User: The target is a DUF6093 family protein from Streptomyces: MSAADTAAAGRTAAEQDMTDQCRIERTGPVATSADGTDTTPVTVLYDGICRVKPAGTAAVIPSVTAAAETWQYKVSIPYSAGAGVRSGDRLTVTASQDPTLADLRLQVRNIDRGTHITARRIWCTEVSR

The starting design is an 85-residue minibinder: SRKLKLFLKIAFKYAKKAIKILDKLAKTKDKEKYKMAKNIFNFYFTNNYKKALENEDSDISDEELKDDLEEEFEIMLKLMKEILQ

In silico complex, binder last:
Amino acid sequence: MSAADTAAAGRTAAEQDMTDQCRIERTGPVATSADGTDTTPVTVLYDGICRVKPAGTAAVIPSVTAAAETWQYKVSIPYSAGAGVRSGDRLTVTASQDPTLADLRLQVRNIDRGTHITARRIWCTEVSR
Amino acid sequence: SRKLKLFLKIAFKYAKKAIKILDKLAKTKDKEKYKMAKNIFNFYFTNNYKKALENEDSDISDEELKDDLEEEFEIMLKLMKEILQ
């Protein structure tokens, strides 16, 4: 079994665990048309399956005592997805069987990279409101 | 290094689990399945080692790296168990 075949099998196995849905978006600068109307363009970077995992051991109550914690959730999407996602992008959980995760709004803090990783992993913080 | 030390600690835990699967496969005398499982084992250990080295100077925290390495090793075990079955 080649390295490429092993990587593909691992990625398929990881996708089987992606039972949530999310959308990742980037808001562009406000654009003003010739008639003075302001618009805020939104680019959809990803919309599809994901797996949402909270920091630590509890899905509902992340630790609030650790001032050094820089992320509250890790979101996995298929390895082939999420090209161009970067720090500052917005991620919304659009479907989950866990009601505490449904409509959760997150901000991307970091994203992993690698030739042979099993999934695209995105570390996020919760956006208030 | 700190990230390499973290890798070794996690890798030792998962090596013990992987060896149990390889021992079961050795008892079946199916040399092709054993070779496949060993290739999967080597692939994930090599990749996770490289990941720890590549992230020595990165912004990723020890907790983020630990969690990421463990997810990769869990996929390794899932694939090896599928070969056993």

How does it sit?

Model: Its second and third helices rest against a small-residue patch on the target helix running from Ala3 to Asp17. The third also presents acidic side chains to target Arg51, Lys53, Lys74 and Arg121. All structures and binding outcomes here are computed, not measured.

User: The first candidate is F43Y, where binder Phe43 rests on target Ala3, Thr6 and Ala7. Is it expected to keep, gain or lose binding?

Model: It is likely to gain binding, and becomes the parent sequence. Tyr43 touches the same residues, while binder Glu71 loses its salt bridge to target Arg121, so the contacts do not explain the gain.

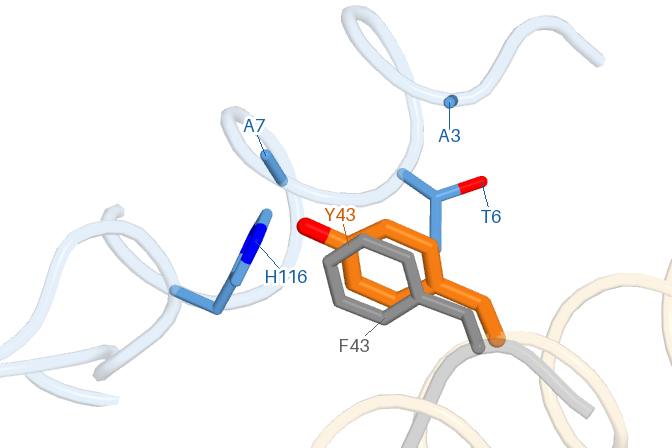
F43Y beside target Ala3, Thr6 and Ala7, with the old side chain gray, the new one orange and target residues blue. Here and below, any dashes link polar atoms that lie close in one sampled model; some don't hold up in repeat predictions, and the text doesn't count them.

User: Binder Tyr43 covers that patch, and Asp67 pairs with target Lys53 and Lys74. Does Y43I/D67Q reduce affinity?

Model: Yes, predicted affinity decreases. Ile43 misses target Ala7, and Gln67 trades the salt bridges for a hydrogen bond to the target's Ala55 backbone. Reduced helix coverage may matter, but the mutations' effects cannot be separated.

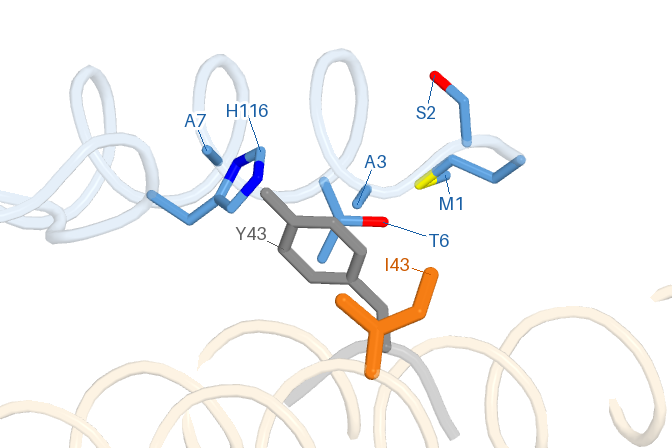
Y43I near target Ala3, Thr6 and Ala7.

User: Binder Asn47 touches target His116, while Glu72 lies against target Ile117, hydrogen-bonds to Thr118 and pairs with Arg121. Does N47S/E72Y make a weaker binder?

Model: Yes, it is predicted to be far weaker. Ser47 only grazes His116. Tyr72 still bonds to the Thr118 backbone but loses the side-chain bond and the salt bridge, a plausible cost, though either mutation could contribute.

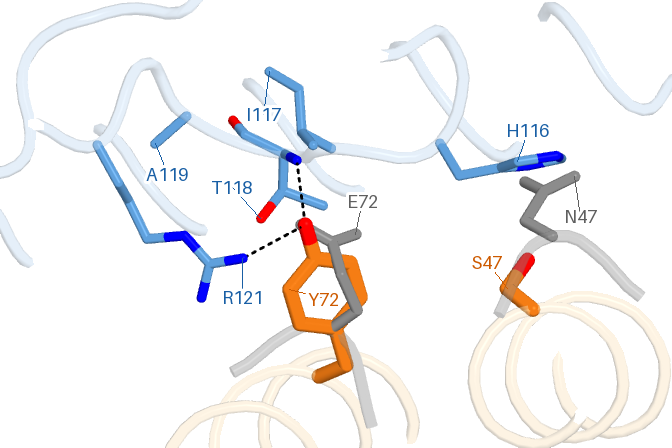
N47S/E72Y with target His116, Ile117, Thr118 and Arg121.

User: Binder Glu63 has no stable contact with the target. Assess whether E63P is likely to gain or lose affinity.

Model: Likely neither, and the parent sequence stays. Pro63 just brushes target Ala58. Proline often disrupts helices, but may be tolerated this near the start of one.

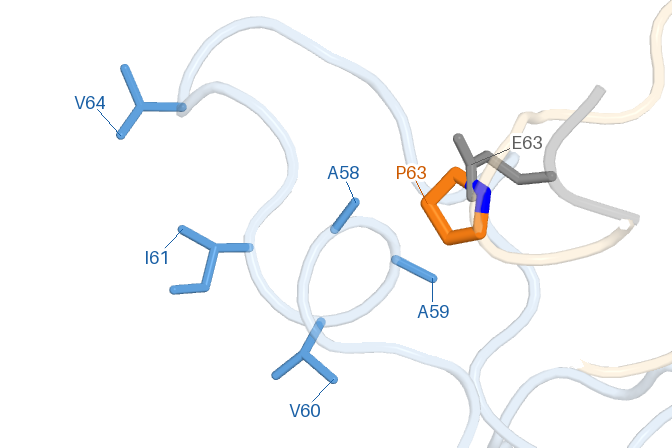
E63P near target Ala58, Ala59 and Val60.

User: E72D shortens the binder glutamate that meets target Ile117, Thr118 and Arg121. Should it keep, gain or lose binding?

Model: It is likely to lose binding. Asp72 retains the salt bridge and the bond to Thr118's side chain, but not the backbone bond or the packing. Charge alone seems insufficient without glutamate's reach.

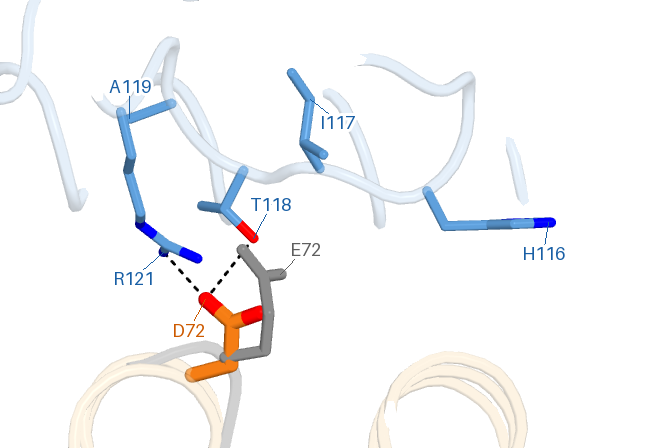
E72D beside target Ile117, Thr118 and Arg121.

User: Binder Lys78 hydrogen-bonds to target Gln16 and the Ala13 backbone, and pairs with Asp17. Does K78N reduce affinity?

Model: Yes, modelled affinity falls sharply. Asn78 makes no lasting contact, and binder Ile75 loses touch with target Ala13. A short, neutral amide probably cannot replace lysine's long, charged arm.

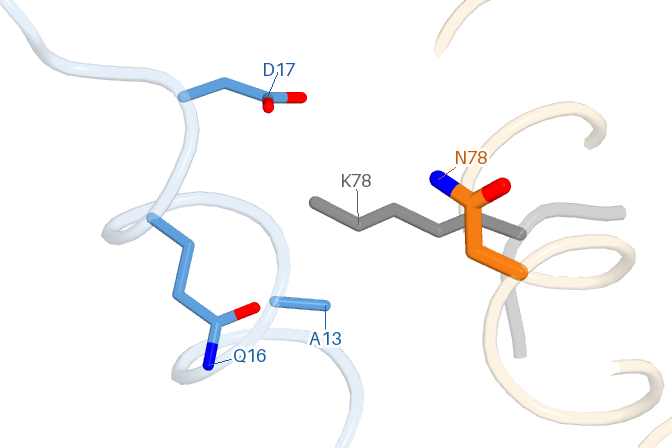
K78N with target Ala13, Gln16 and Asp17.

User: E72Y/K78N alters the binder's links to both the target's Thr118 loop and its helix around Asp17. Is this a weaker binder?

Model: Yes, far weaker by prediction. It cannot be placed reliably on the target, so its new contacts are unknown. Losing both polar anchors may be the cause.

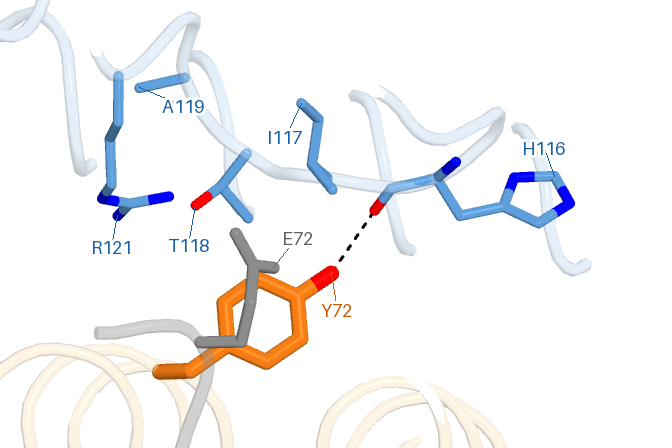
E72Y near target Ile117, Thr118 and Arg121.

User: Binder Glu64 lies against target Trp71 and Trp123, hydrogen-bonding to the former. Assess whether E64F gains or loses affinity.

Model: Affinity is expected to hold, and the mutation is not kept. Phe64 touches both tryptophans without the hydrogen bond, so aromatic packing may offset that loss.

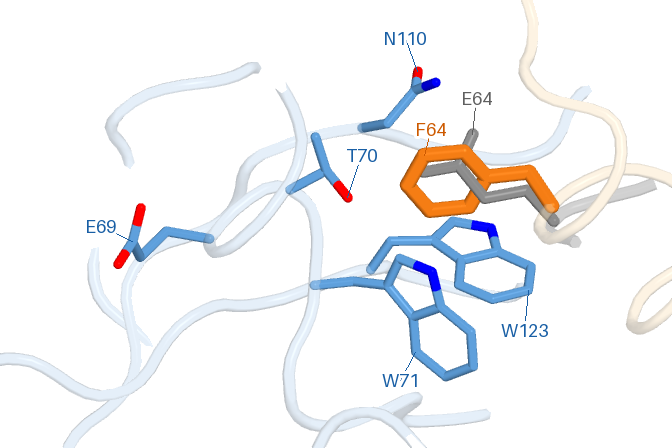
E64F beside target Trp71 and Trp123.

User: Binder Tyr44 touches target Thr6 and Thr118, while Lys78 engages target Ala13, Gln16 and Asp17. Is Y44T/K78L expected to keep, gain or lose binding?

Model: A large loss is likely. Thr44 has no persistent contact, and Leu78 only skims Ala13. Leucine cannot form lysine's polar bonds, which fits the K78N result, though removing the tyrosine ring may also hurt.

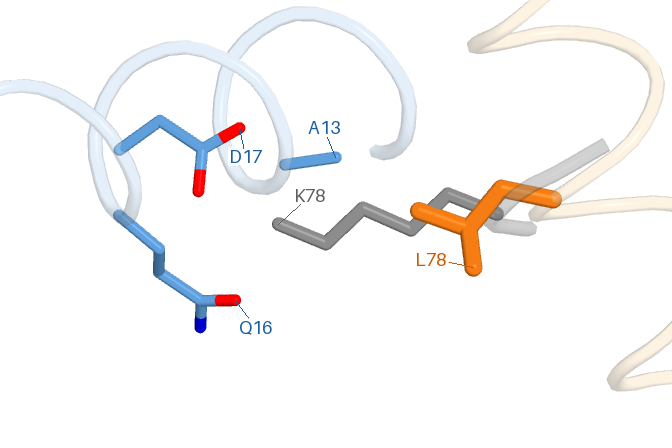
K78L with target Ala13, Gln16 and Asp17.

User: E72F replaces the binder carboxylate bonded to target Thr118 and Arg121. Does it reduce affinity?

Model: Yes, computed affinity drops steeply. Phe72 merely rests against Thr118. Binder Asp68 picks up a salt bridge to Arg121, but apparently cannot make up for glutamate's lost bonds.

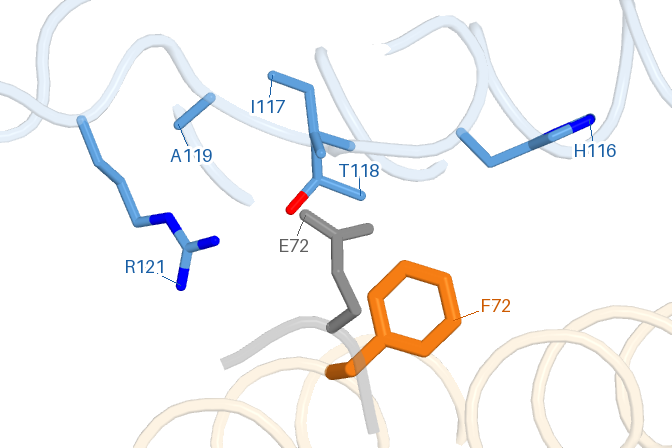
E72F near target Ile117, Thr118 and Arg121.

User: Binder Ile75 nestles against target Gly10, Ala13, Ala14 and Thr118. Does I75M make a weaker binder?

Model: Yes, the prediction is weaker. Met75 reaches the same residues, but binder Tyr44 and Glu72 lose packing against target Thr118, and binder Lys78 loses its bond to the Ala13 backbone. The longer side chain may unsettle its neighbours.

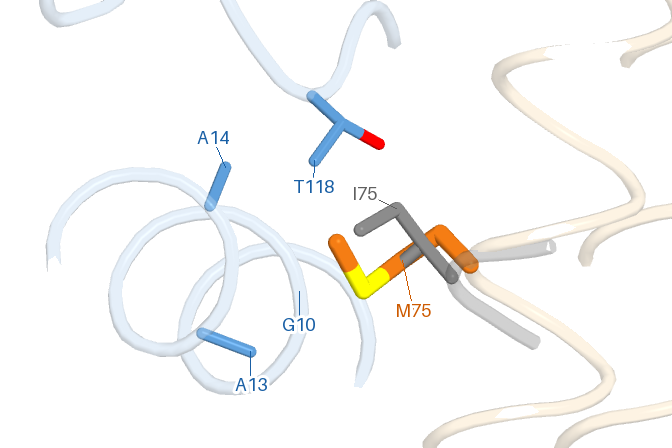
I75M among target Gly10, Ala13, Ala14 and Thr118.

User: Binder Glu71 pairs with target Arg51, Lys53 and Lys74 and leans on Arg121. Assess whether E71D gains or loses affinity.

Model: It is predicted to gain affinity, and joins F43Y in the parent sequence. Asp71 keeps those salt bridges and adds one to Arg121. The shorter side chain probably positions its charge better within this basic cluster.

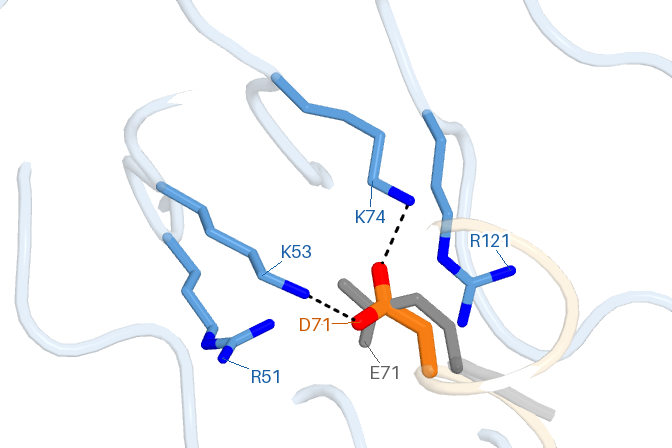
E71D with target Arg51, Lys53, Lys74 and Arg121.

User: Y43Q replaces the binder ring lying on target Ala3, Thr6 and Ala7. Should it keep, gain or lose binding?

Model: It is likely to lose binding. Like isoleucine, Gln43 misses Ala7, suggesting that an aromatic ring spans this patch better.

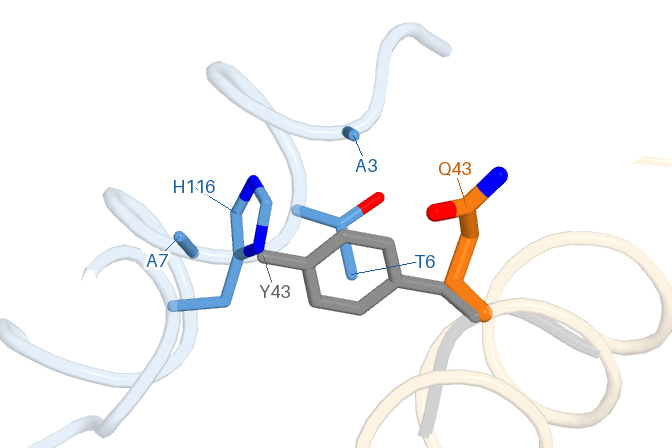
Y43Q beside target Ala3, Thr6 and Ala7.

User: In the parent sequence, binder Ile40 lightly contacts target Met1 and Thr6. Does I40A reduce affinity?

Model: No, predicted affinity seems steady, and isoleucine stays. Ala40 still grazes Thr6, and binder Leu79 gains contact with target Gly10. Position 40 appears peripheral.

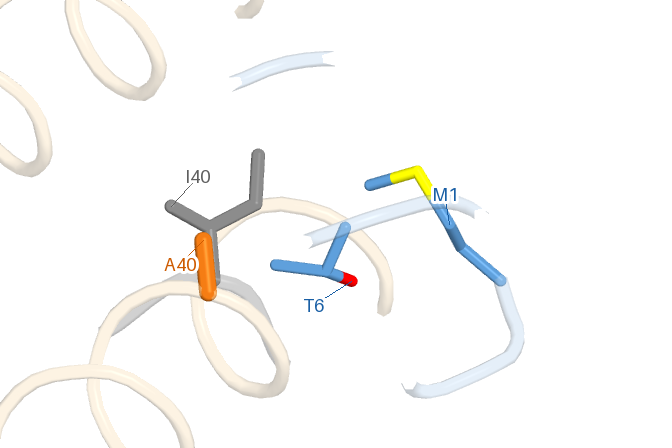
I40A near target Met1 and Thr6.

User: Binder Glu64 rests on target Trp71 and Trp123, and Asp67 pairs with target Lys53 and Lys74. Does E64Q/D67S make a weaker binder?

Model: No, it is predicted to be stronger, and both mutations enter the parent sequence. Gln64 hydrogen-bonds to target Asn110, and Ser67 to target Lys74, giving up the salt bridges. Both touch Trp123, which gains a hydrogen bond from binder Asp68. This network may suit the site better than crowded acids, but neither mutation can be credited alone.

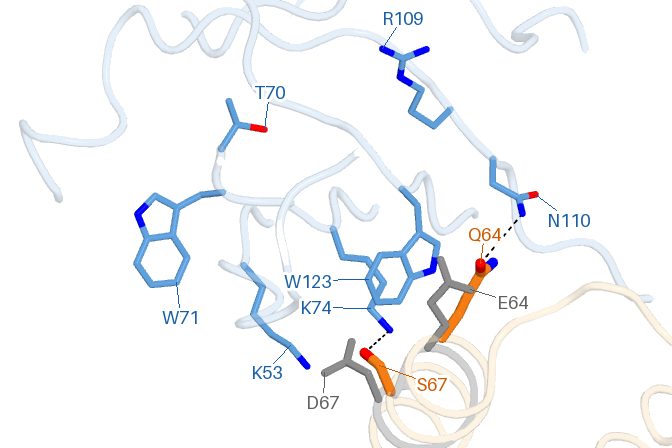
E64Q/D67S with target Lys53, Lys74, Asn110 and Trp123.

User: Binder Met36 brushes target Met1, and Asp71 now pairs with target Lys53, Lys74 and Arg121. Assess whether M36Q/D71A gains or loses affinity.

Model: It is expected to lose a great deal, and no dependable binding arrangement emerges. Removing the charge facing the basic cluster is the likelier cause, although M36Q is not ruled out.

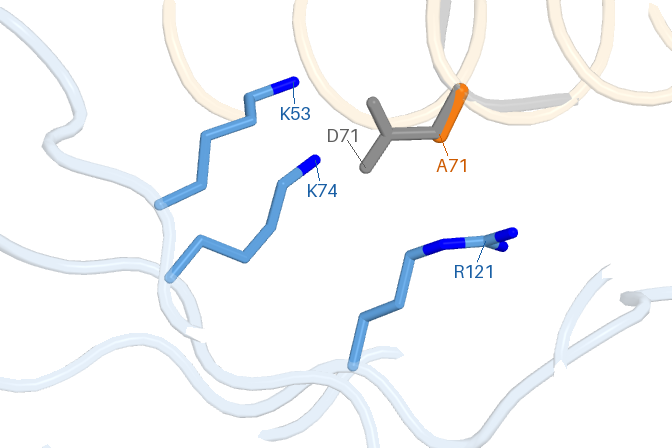
D71A laid onto the earlier design's pose, with target Lys53, Lys74 and Arg121.

User: K78E reverses the charge of the binder lysine contacting target Ala13, Gln16 and Asp17. Is it expected to keep, gain or lose binding?

Model: It is likely to lose binding. Glu78 forfeits lysine's bonds and puts a negative charge near Asp17. As with asparagine and leucine, the missing amine probably matters.

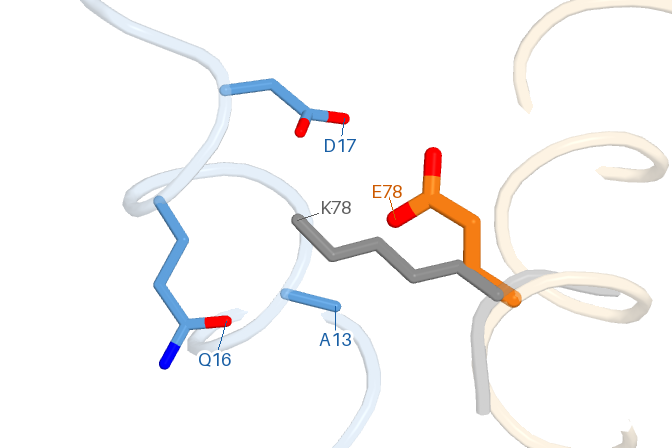
K78E beside target Ala13, Gln16 and Asp17.

User: Binder Lys51 forms a salt bridge with target Asp112. Does K51L reduce affinity?

Model: No, modelled affinity is about level, and the parent sequence stays. Leu51 settles against target Ile117 instead. That hydrophobic contact may offset the lost salt bridge and the hydrogen bonds lost by binder Tyr44 and Asp68.

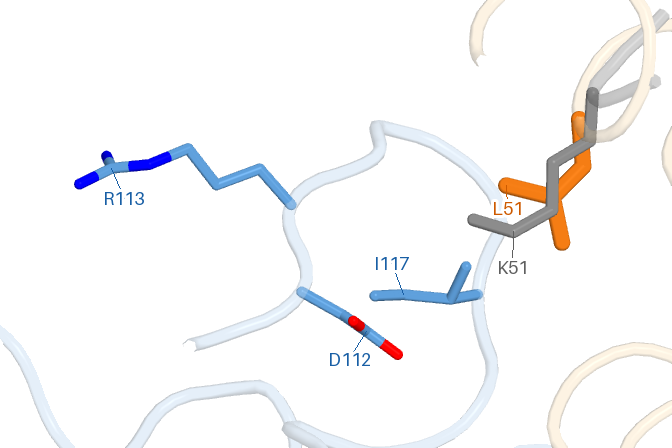
K51L near target Asp112, Arg113 and Ile117.

User: Which candidate is best overall?

Model: F43Y/E64Q/D67S/E71D, which has a confidently modelled interface and is predicted to bind far better than the start. Its sequence is: SRKLKLFLKIAFKYAKKAIKILDKLAKTKDKEKYKMAKNIFNYYFTNNYKKALENEDSDISDEQLKSDLEDEFEIMLKLMKEILQ

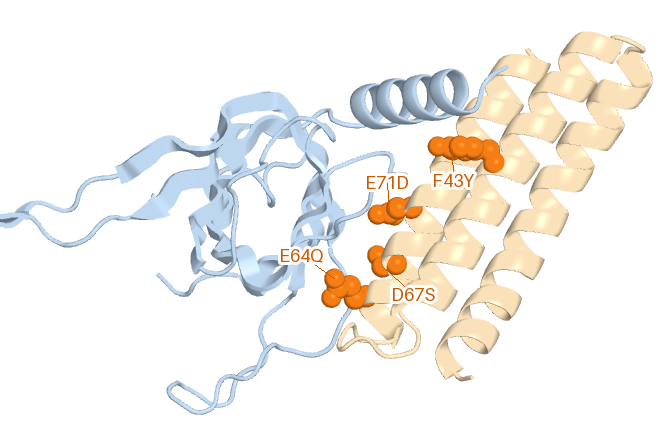
The whole final complex, with the target pale blue, the binder pale orange and side chains that differ from the start as orange spheres.

User: What does this target want from a binder?

Model: The predictions favor charged anchors of particular lengths. Binder position 71 suits a short aspartate facing target Lys53, Lys74 and Arg121. Position 72 suits the longer glutamate, which reaches the target's Thr118 backbone as well as Arg121. Position 78 suits lysine, for target Ala13, Gln16 and Asp17.

Against the target helix, they favor an aromatic ring at binder position 43, preferably tyrosine, and isoleucine over methionine at 75. Near target Trp123, the binder's neutral Gln64 and Ser67 are favored as a pair. Binder Tyr44 may be worth retaining, though it is never changed alone, while positions 40, 51 and 63 tolerate the mutations tried.

They argue against aromatic or shorter side chains at 72, nonaromatic ones at 43, replacing the lysine at 78 and, probably, removing the charge at 71.